A tyrosine flanked by aliphatic and methionine side chains is the landmark of this site on the target, a putative CheW protein from Paenibacillus. The binder is a helical minibinder of 76 residues. All structures and binding changes here are computational predictions, not experimental observations.

Target sequence: MESQTLEAIICRIGSEKYAISAQQIKSIVPVTKITPVLKMPTYVLGVMKYENKLHTIIDLRHYLVGNHTTVKPTTRIIIIGLGDKTYGLMVEEAYDFTSIPIKNMDEGDLPEERPYIQGFVTYKEELVCVLKIRELMEYIAQHPENE

Starting binder: SEEAEEILIRIAAMYLAFAFLVGANGDPEVEELEEGDFSVEELEELEEKLEDIAENAESPEEAFEKMKELIKEAAQ

Predicted structure:
């Protein structure tokens, strides 16, 4: 059976829109207390407790663009699960779950240094970067000093 | 106590953040620490040792392995 759509969350990071597959998303929650950790790259904000579990929180704007996220009422933590591991991804906005047509996804000329990009789609007249979230998390672990 | 719980969360936070950096799952080890098994002073000593590891290790991988051993020892 071939898939023609991706069930995803679209989120905003900086001036760009990204899509993360719903299959990996456990919850989307407001920011609460984050316990900071010393000696970490600055995009590792610390740990946040949610439903009696602790989740490492990553500032995706800081990692991807180099500027930390200013927390606002719209700021969200996207809790993702990858096997037995969970992570919290801080994004500036997260929108409702939606079905994104991917049969027209542009997979051409993707940069090799960004292996976590699946491709680009135009959705509601905006360009959306579709992420391979497992590959993104692996990339961050291998490149803790994204400079 | 509330004080002990706060120290345990900081200990868990440090360990889980380093587990993240090395691509490991730290949840099983950190779940072995039970609040009622430790005095505040014991937790403060454990936190200080973990901070020393974080400050002095040559790599995140070395830090994580040393922290894992320390947490396993403390949980016995």
């Amino acid at each position: 059976m071939e898939s023609q759509t991706l069930e995803a969350i679209i989120c905003r990071i900086g001036s760009e829109k990204y899509a993360i597959s719903a299959q990996q998303i456990k919850s989307i929650v407001p920011v609460t207390k984050i316990t900071p950790v010393l000696k970490m790259p600055t995009y590792v904000l610390g740990v946040m407790k949610y439903e009696n579990k602790l989740h490492t929180i990553i500032d995706l704007r800081h990692y991807l663009v180099g500027n930390h996220t200013t927390v606002k009422p719209t700021t969200r933590i996207i809790i993702i699960g990858l096997g037995d591991k969970t992570y919290g991804l801080m994004v500036e906005e997260a929108y409702d779950f939606t079905s994104i047509p991917i049969k027209n996804m542009d997979e051409g000329d993707l940069p090799e240094e960004r292996p976590y990009i699946q491709g680009f789609v135009t959705y509601k007249e905006e360009l959306v970067c579709v992420l391979k979230i497992r590959e993104l998390m692996e990339y961050i672990a291998q490149h803790p000093e994204n400079e | 106590s509330e004080e002990a719980e706060e120290i345990l969360i900081r200990i868990a936070a440090m360990y889980l953040a380093f587990a993240f950096l090395v691509g490991a799952n730290g949840d099983p080890e950190v779940e072995e620490l039970e609040e009622g098994d430790f005095s505040v002073e014991e937790l403060e000593e454990l936190e200080e040792k973990l901070e020393d590891i974080a400050e002095n290790a040559e790599s995140p991988e070395e830090a994580f392995e040393k922290m894992k051993e320390l947490i396993k020892e403390a949980a016995q």

Each candidate is compared with the reference, meaning the best design so far.

## Candidate 1: A13W

The A13W variant is predicted to be a far worse binder than the reference. Ala13, on the binder's first helix, sits against target Thr35 and Val47. With tryptophan there is no reliable binding pose, which suggests that an indole cannot fit where a methyl group did.

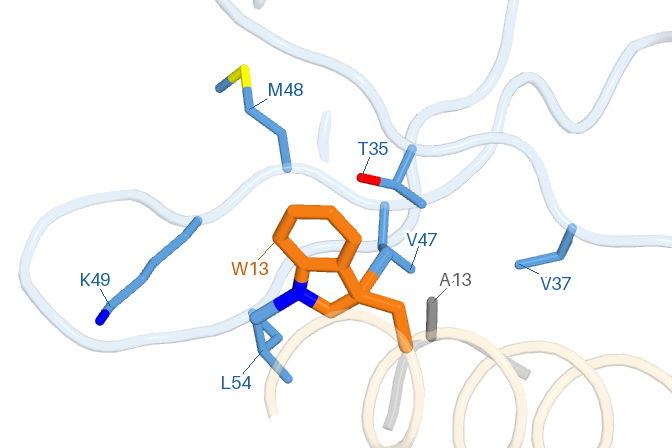
A13W near target Thr35, Val47 and Leu54, with the old side chain gray, the new one orange and target residues blue. Each close-up shows one of several predicted models, with close polar atoms joined by dashes; a bond that most other predictions lack is treated as absent in the text.

## Candidate 2: N25G

N25G modifies a binder loop, and predicted affinity holds steady. Asn25 rests against target Lys85, whereas glycine only grazes it, so that contact seems to contribute little at this stage. Asn25 stays.

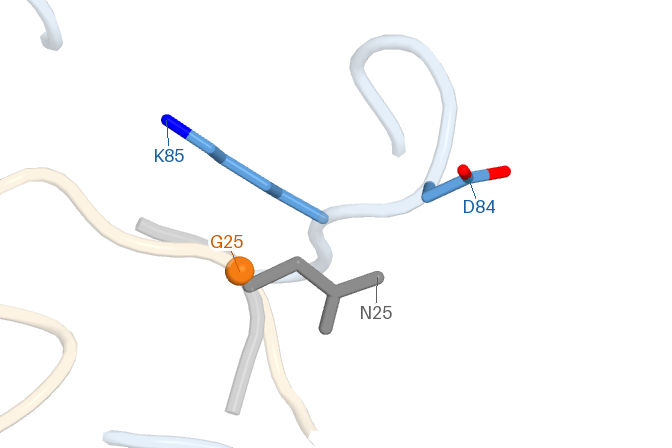
N25G beside target Asp84 and Lys85.

## Candidate 3: F20E

Versus the reference, F20E is expected to bind worse. Phe20, on the first helix, nestles among target Val44, Thr56, Ile58, Tyr87, Met137 and Ile140. Glutamate trades all of these for target Met40, and binder Met14 loses target Val37. A charge is probably a poor match for this largely nonpolar pocket.

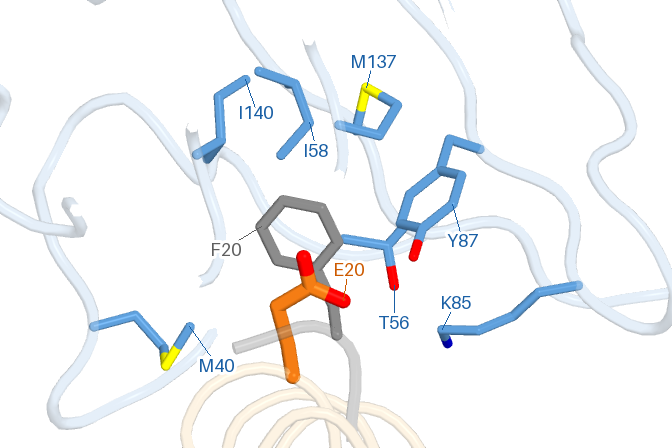
F20E among target Met40, Thr56, Ile58 and Tyr87.

## Candidate 4: L16N

The thing to know about L16N is that it weakens the predicted interaction. Leu16, also on the first helix, lies against target Leu54 and hydrogen bonds through its backbone to target Thr56. The asparagine variant cannot be placed with confidence, perhaps because a polar amide is a poor partner for Leu54.

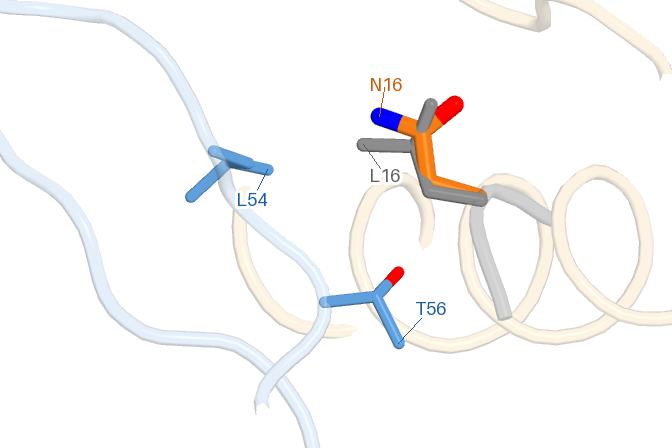
L16N beside target Leu54 and Thr56.

## Candidate 5: I9L

The I9L variant is modelled as a better binder than the reference. Ile9, on the first helix, presses on target Thr35, while leucine only brushes Thr35 and Leu54. Binder Leu16 gains target Val47, although binder Glu5 loses its salt bridge to target Lys49. The benefit may come from the helix settling differently. I9L is carried forward.

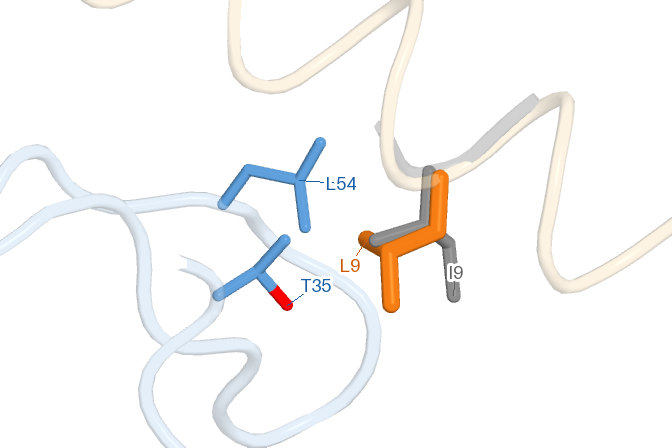
I9L near target Thr35 and Leu54.

## Candidate 6: F20W

With F20W, predicted affinity falls sharply. Phenylalanine occupies the pocket around target Tyr87, but tryptophan yields no trustworthy pose. Both are aromatic, so the larger ring's size or shape is the likely problem.

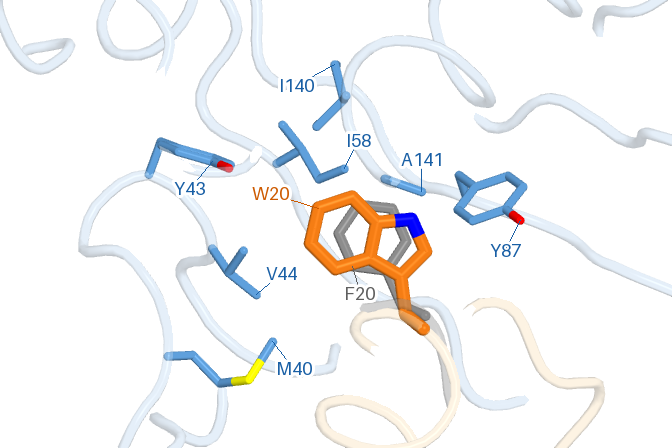
F20W among target Val44, Ile58, Tyr87 and Ile140.

## Candidate 7: A54Y

Versus the reference, A54Y is computed to bind far worse. Ala54, on the binder's third helix, hardly reaches target Lys39. Tyrosine leans on that lysine and hydrogen bonds to its backbone, but binder Met14 and Phe20 lose target Val37 and Val44, respectively. The bulky ring may gain its contacts by displacing the first helix.

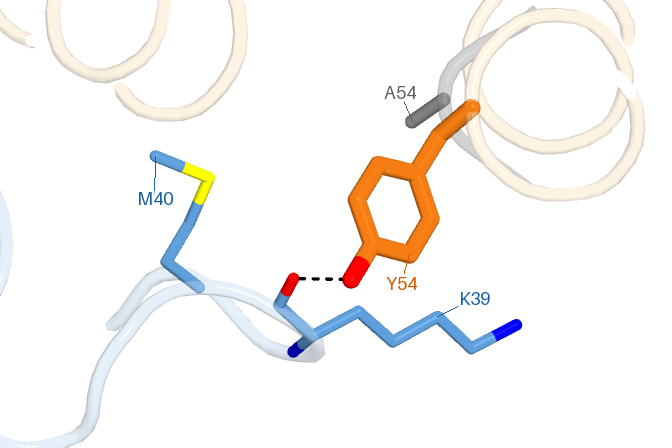
A54Y beside target Lys39 and Met40.

## Candidate 8: F20V

F20V weakens the modelled interaction. Of phenylalanine's target partners, valine keeps only Thr56 and Tyr87, while binder Ala13 and Met14 lose target Thr35 and Val37. Being hydrophobic is apparently not enough without the reach to fill the pocket. Phe20 stays.

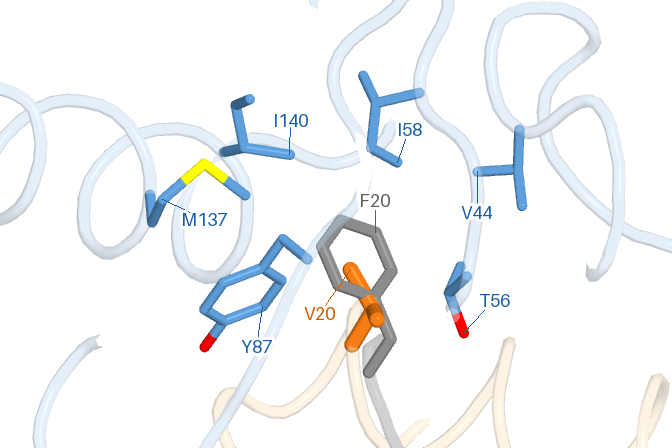
F20V among target Val44, Thr56, Ile58 and Tyr87.

## Candidate 9: A24E

The A24E variant is predicted to be a better binder than the reference. At this loop position, both alanine and glutamate merely skim target Lys85. Next door, however, binder Asn25 now lies against target Asp84 and hydrogen bonds to its side chain and backbone.

These gains seem to outweigh the contacts that binder Ala13, Met14 and Leu21 lose with target Thr35, Val37 and Pro41, respectively. Glutamate may help by repositioning the loop. A24E joins I9L in the reference.

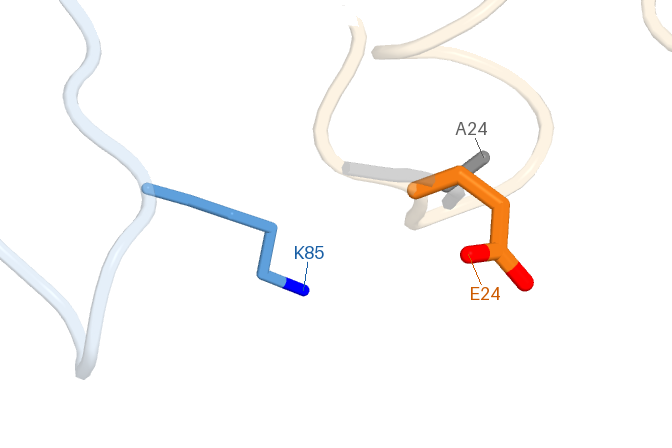
A24E beside target Lys85.

## Candidate 10: A13I

A13I modifies the first helix, and computed affinity drops steeply. Alanine touches target Val47 in the reference, whereas isoleucine leaves the binder without a dependable pose. Together with A13W, this suggests very little room at position 13.

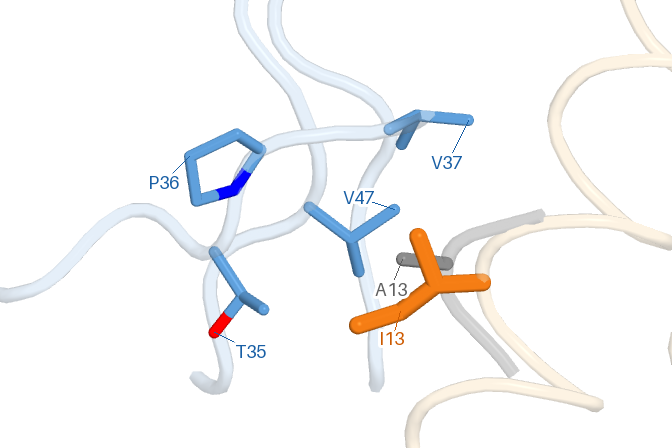
A13I near target Thr35, Val37 and Val47.

## Candidate 11: N25Q

Versus the reference, N25Q is expected to bind worse. Glutamine gives up the packing and hydrogen bonds with target Asp84 and only grazes Lys85, although binder Ala13 and Leu21 regain target Thr35 and Pro41. The extra methylene probably misplaces the amide. N25G may have been tolerated earlier because the Asp84 bonds had not yet formed.

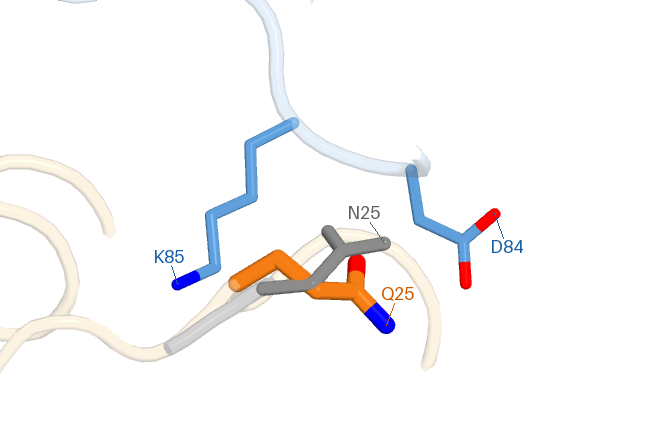
N25Q beside target Asp84 and Lys85.

## Candidate 12: E6S

The thing to know about E6S is that it leaves the predicted interaction about the same. Neither residue at this first-helix position makes lasting contact with the target, and Glu6 stays.

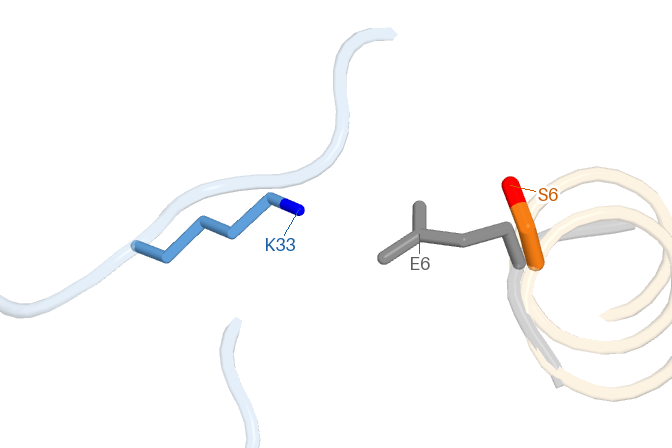
E6S near target Lys33.

## Candidate 13: A54V

The A54V variant is modelled as a better binder than the reference. Binder Ala54 now has no persistent target contact, but valine reaches Lys39. Binder Ala13, Met14 and Leu21 also recover target Thr35, Val37 and Pro41. Unlike tyrosine, valine seems to fill the gap without unseating the first helix. The substitution is kept.

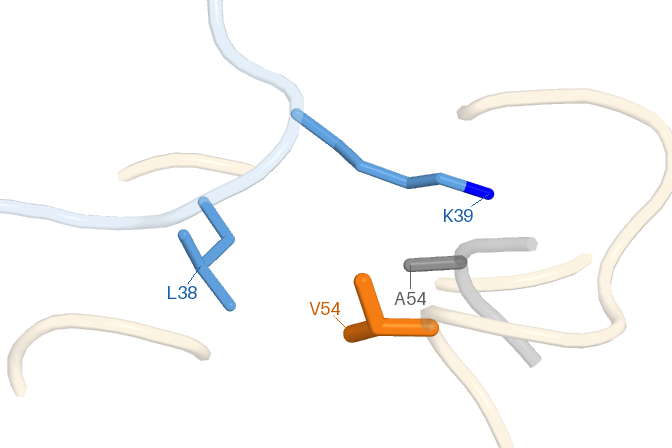
A54V beside target Leu38 and Lys39.

## Candidate 14: E48K

E48K reverses a charge on the third helix, and predicted affinity holds steady. Neither side chain consistently touches the target, which likely explains the indifference. Glu48 stays.

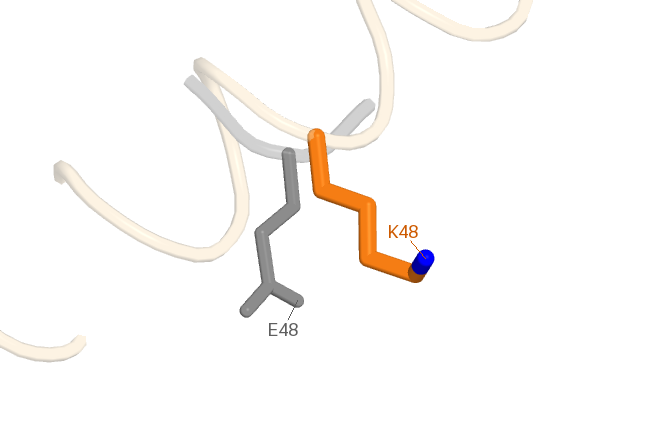
E48K, with no target residue close enough to be drawn.

## Candidate 15: E24D

Versus the reference, E24D is computed to bind worse. Both acids only brush target Lys85, but with aspartate, binder Asn25 loses its hydrogen bonds to target Asp84. The backbone hydrogen bond to Lys85 also shifts from binder Gly23 to Asn25. Since the charge is unchanged, side-chain length probably influences how the loop sits. Glu24 stays.

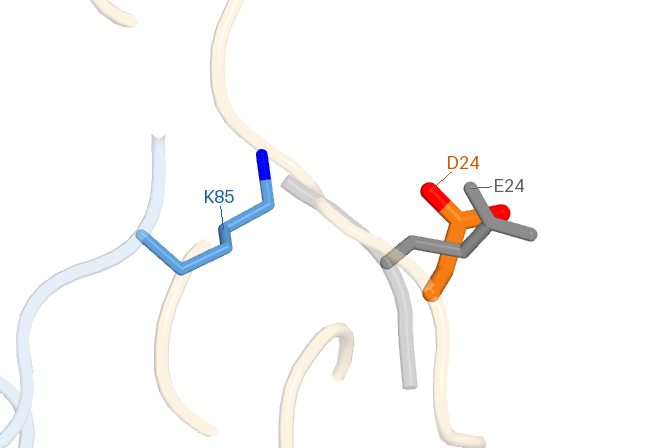
E24D beside target Lys85.

## Candidate 16: L16T

L16T strengthens the predicted interaction. Threonine keeps leucine's contacts with target Val47 and Leu54, but the backbone hydrogen bond to target Thr56 disappears, and binder Leu9 loses Leu54. These contacts do not explain the gain. Threonine's methyl group might preserve nonpolar packing that asparagine could not. L16T is kept.

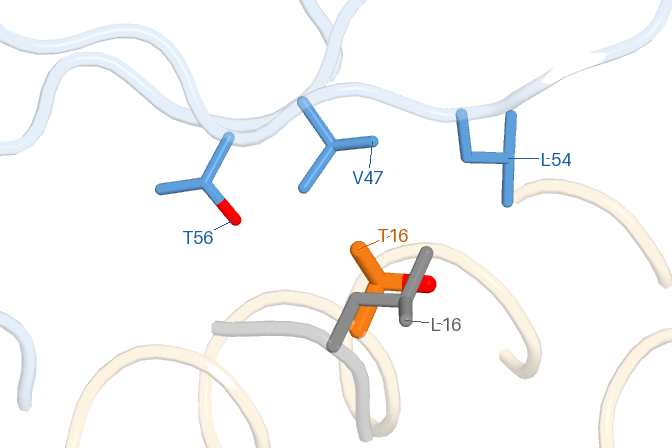
L16T near target Val47, Leu54 and Thr56.

## The resulting design

The best design combines I9L, L16T, A24E and A54V. It is predicted to bind far better than the start, with a confidently modelled interface.

Final binder: SEEAEEILLRIAAMYTAFAFLVGENGDPEVEELEEGDFSVEELEELEEKLEDIVENAESPEEAFEKMKELIKEAAQ

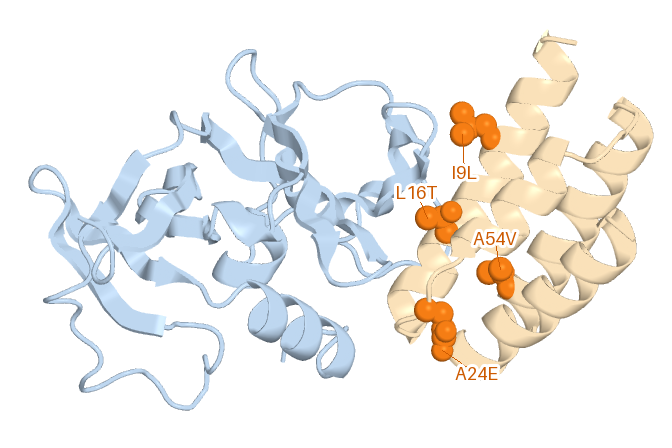
The final complex, with the target pale blue, the binder pale orange and the side chains that differ from the start as orange spheres.

## What this target wants

The predictions favor a mostly nonpolar first-helix face built around binder Phe20, which ends up against target Val44, Thr56, Ile58 and Tyr87. They prefer a small alanine at 13, leucine over isoleucine at 9, and threonine over leucine or asparagine at 16. Binder Met14, Ala17, Phe18 and Leu21 cover the target's Val37, Met40 and Pro41, while binder Asp27 pairs with target Lys53 and binder Val30 meets target Leu54, though none of those binder positions was varied.

Around that core, the models favor binder Glu24 with Asn25, whose amide can hydrogen bond to target Asp84, and a modest valine at 54 against target Lys39. They argue against bulk at 13, a large ring at 54, charged, smaller or larger replacements for Phe20, and shortening Glu24 or lengthening Asn25 once the Asp84 bonds are in place.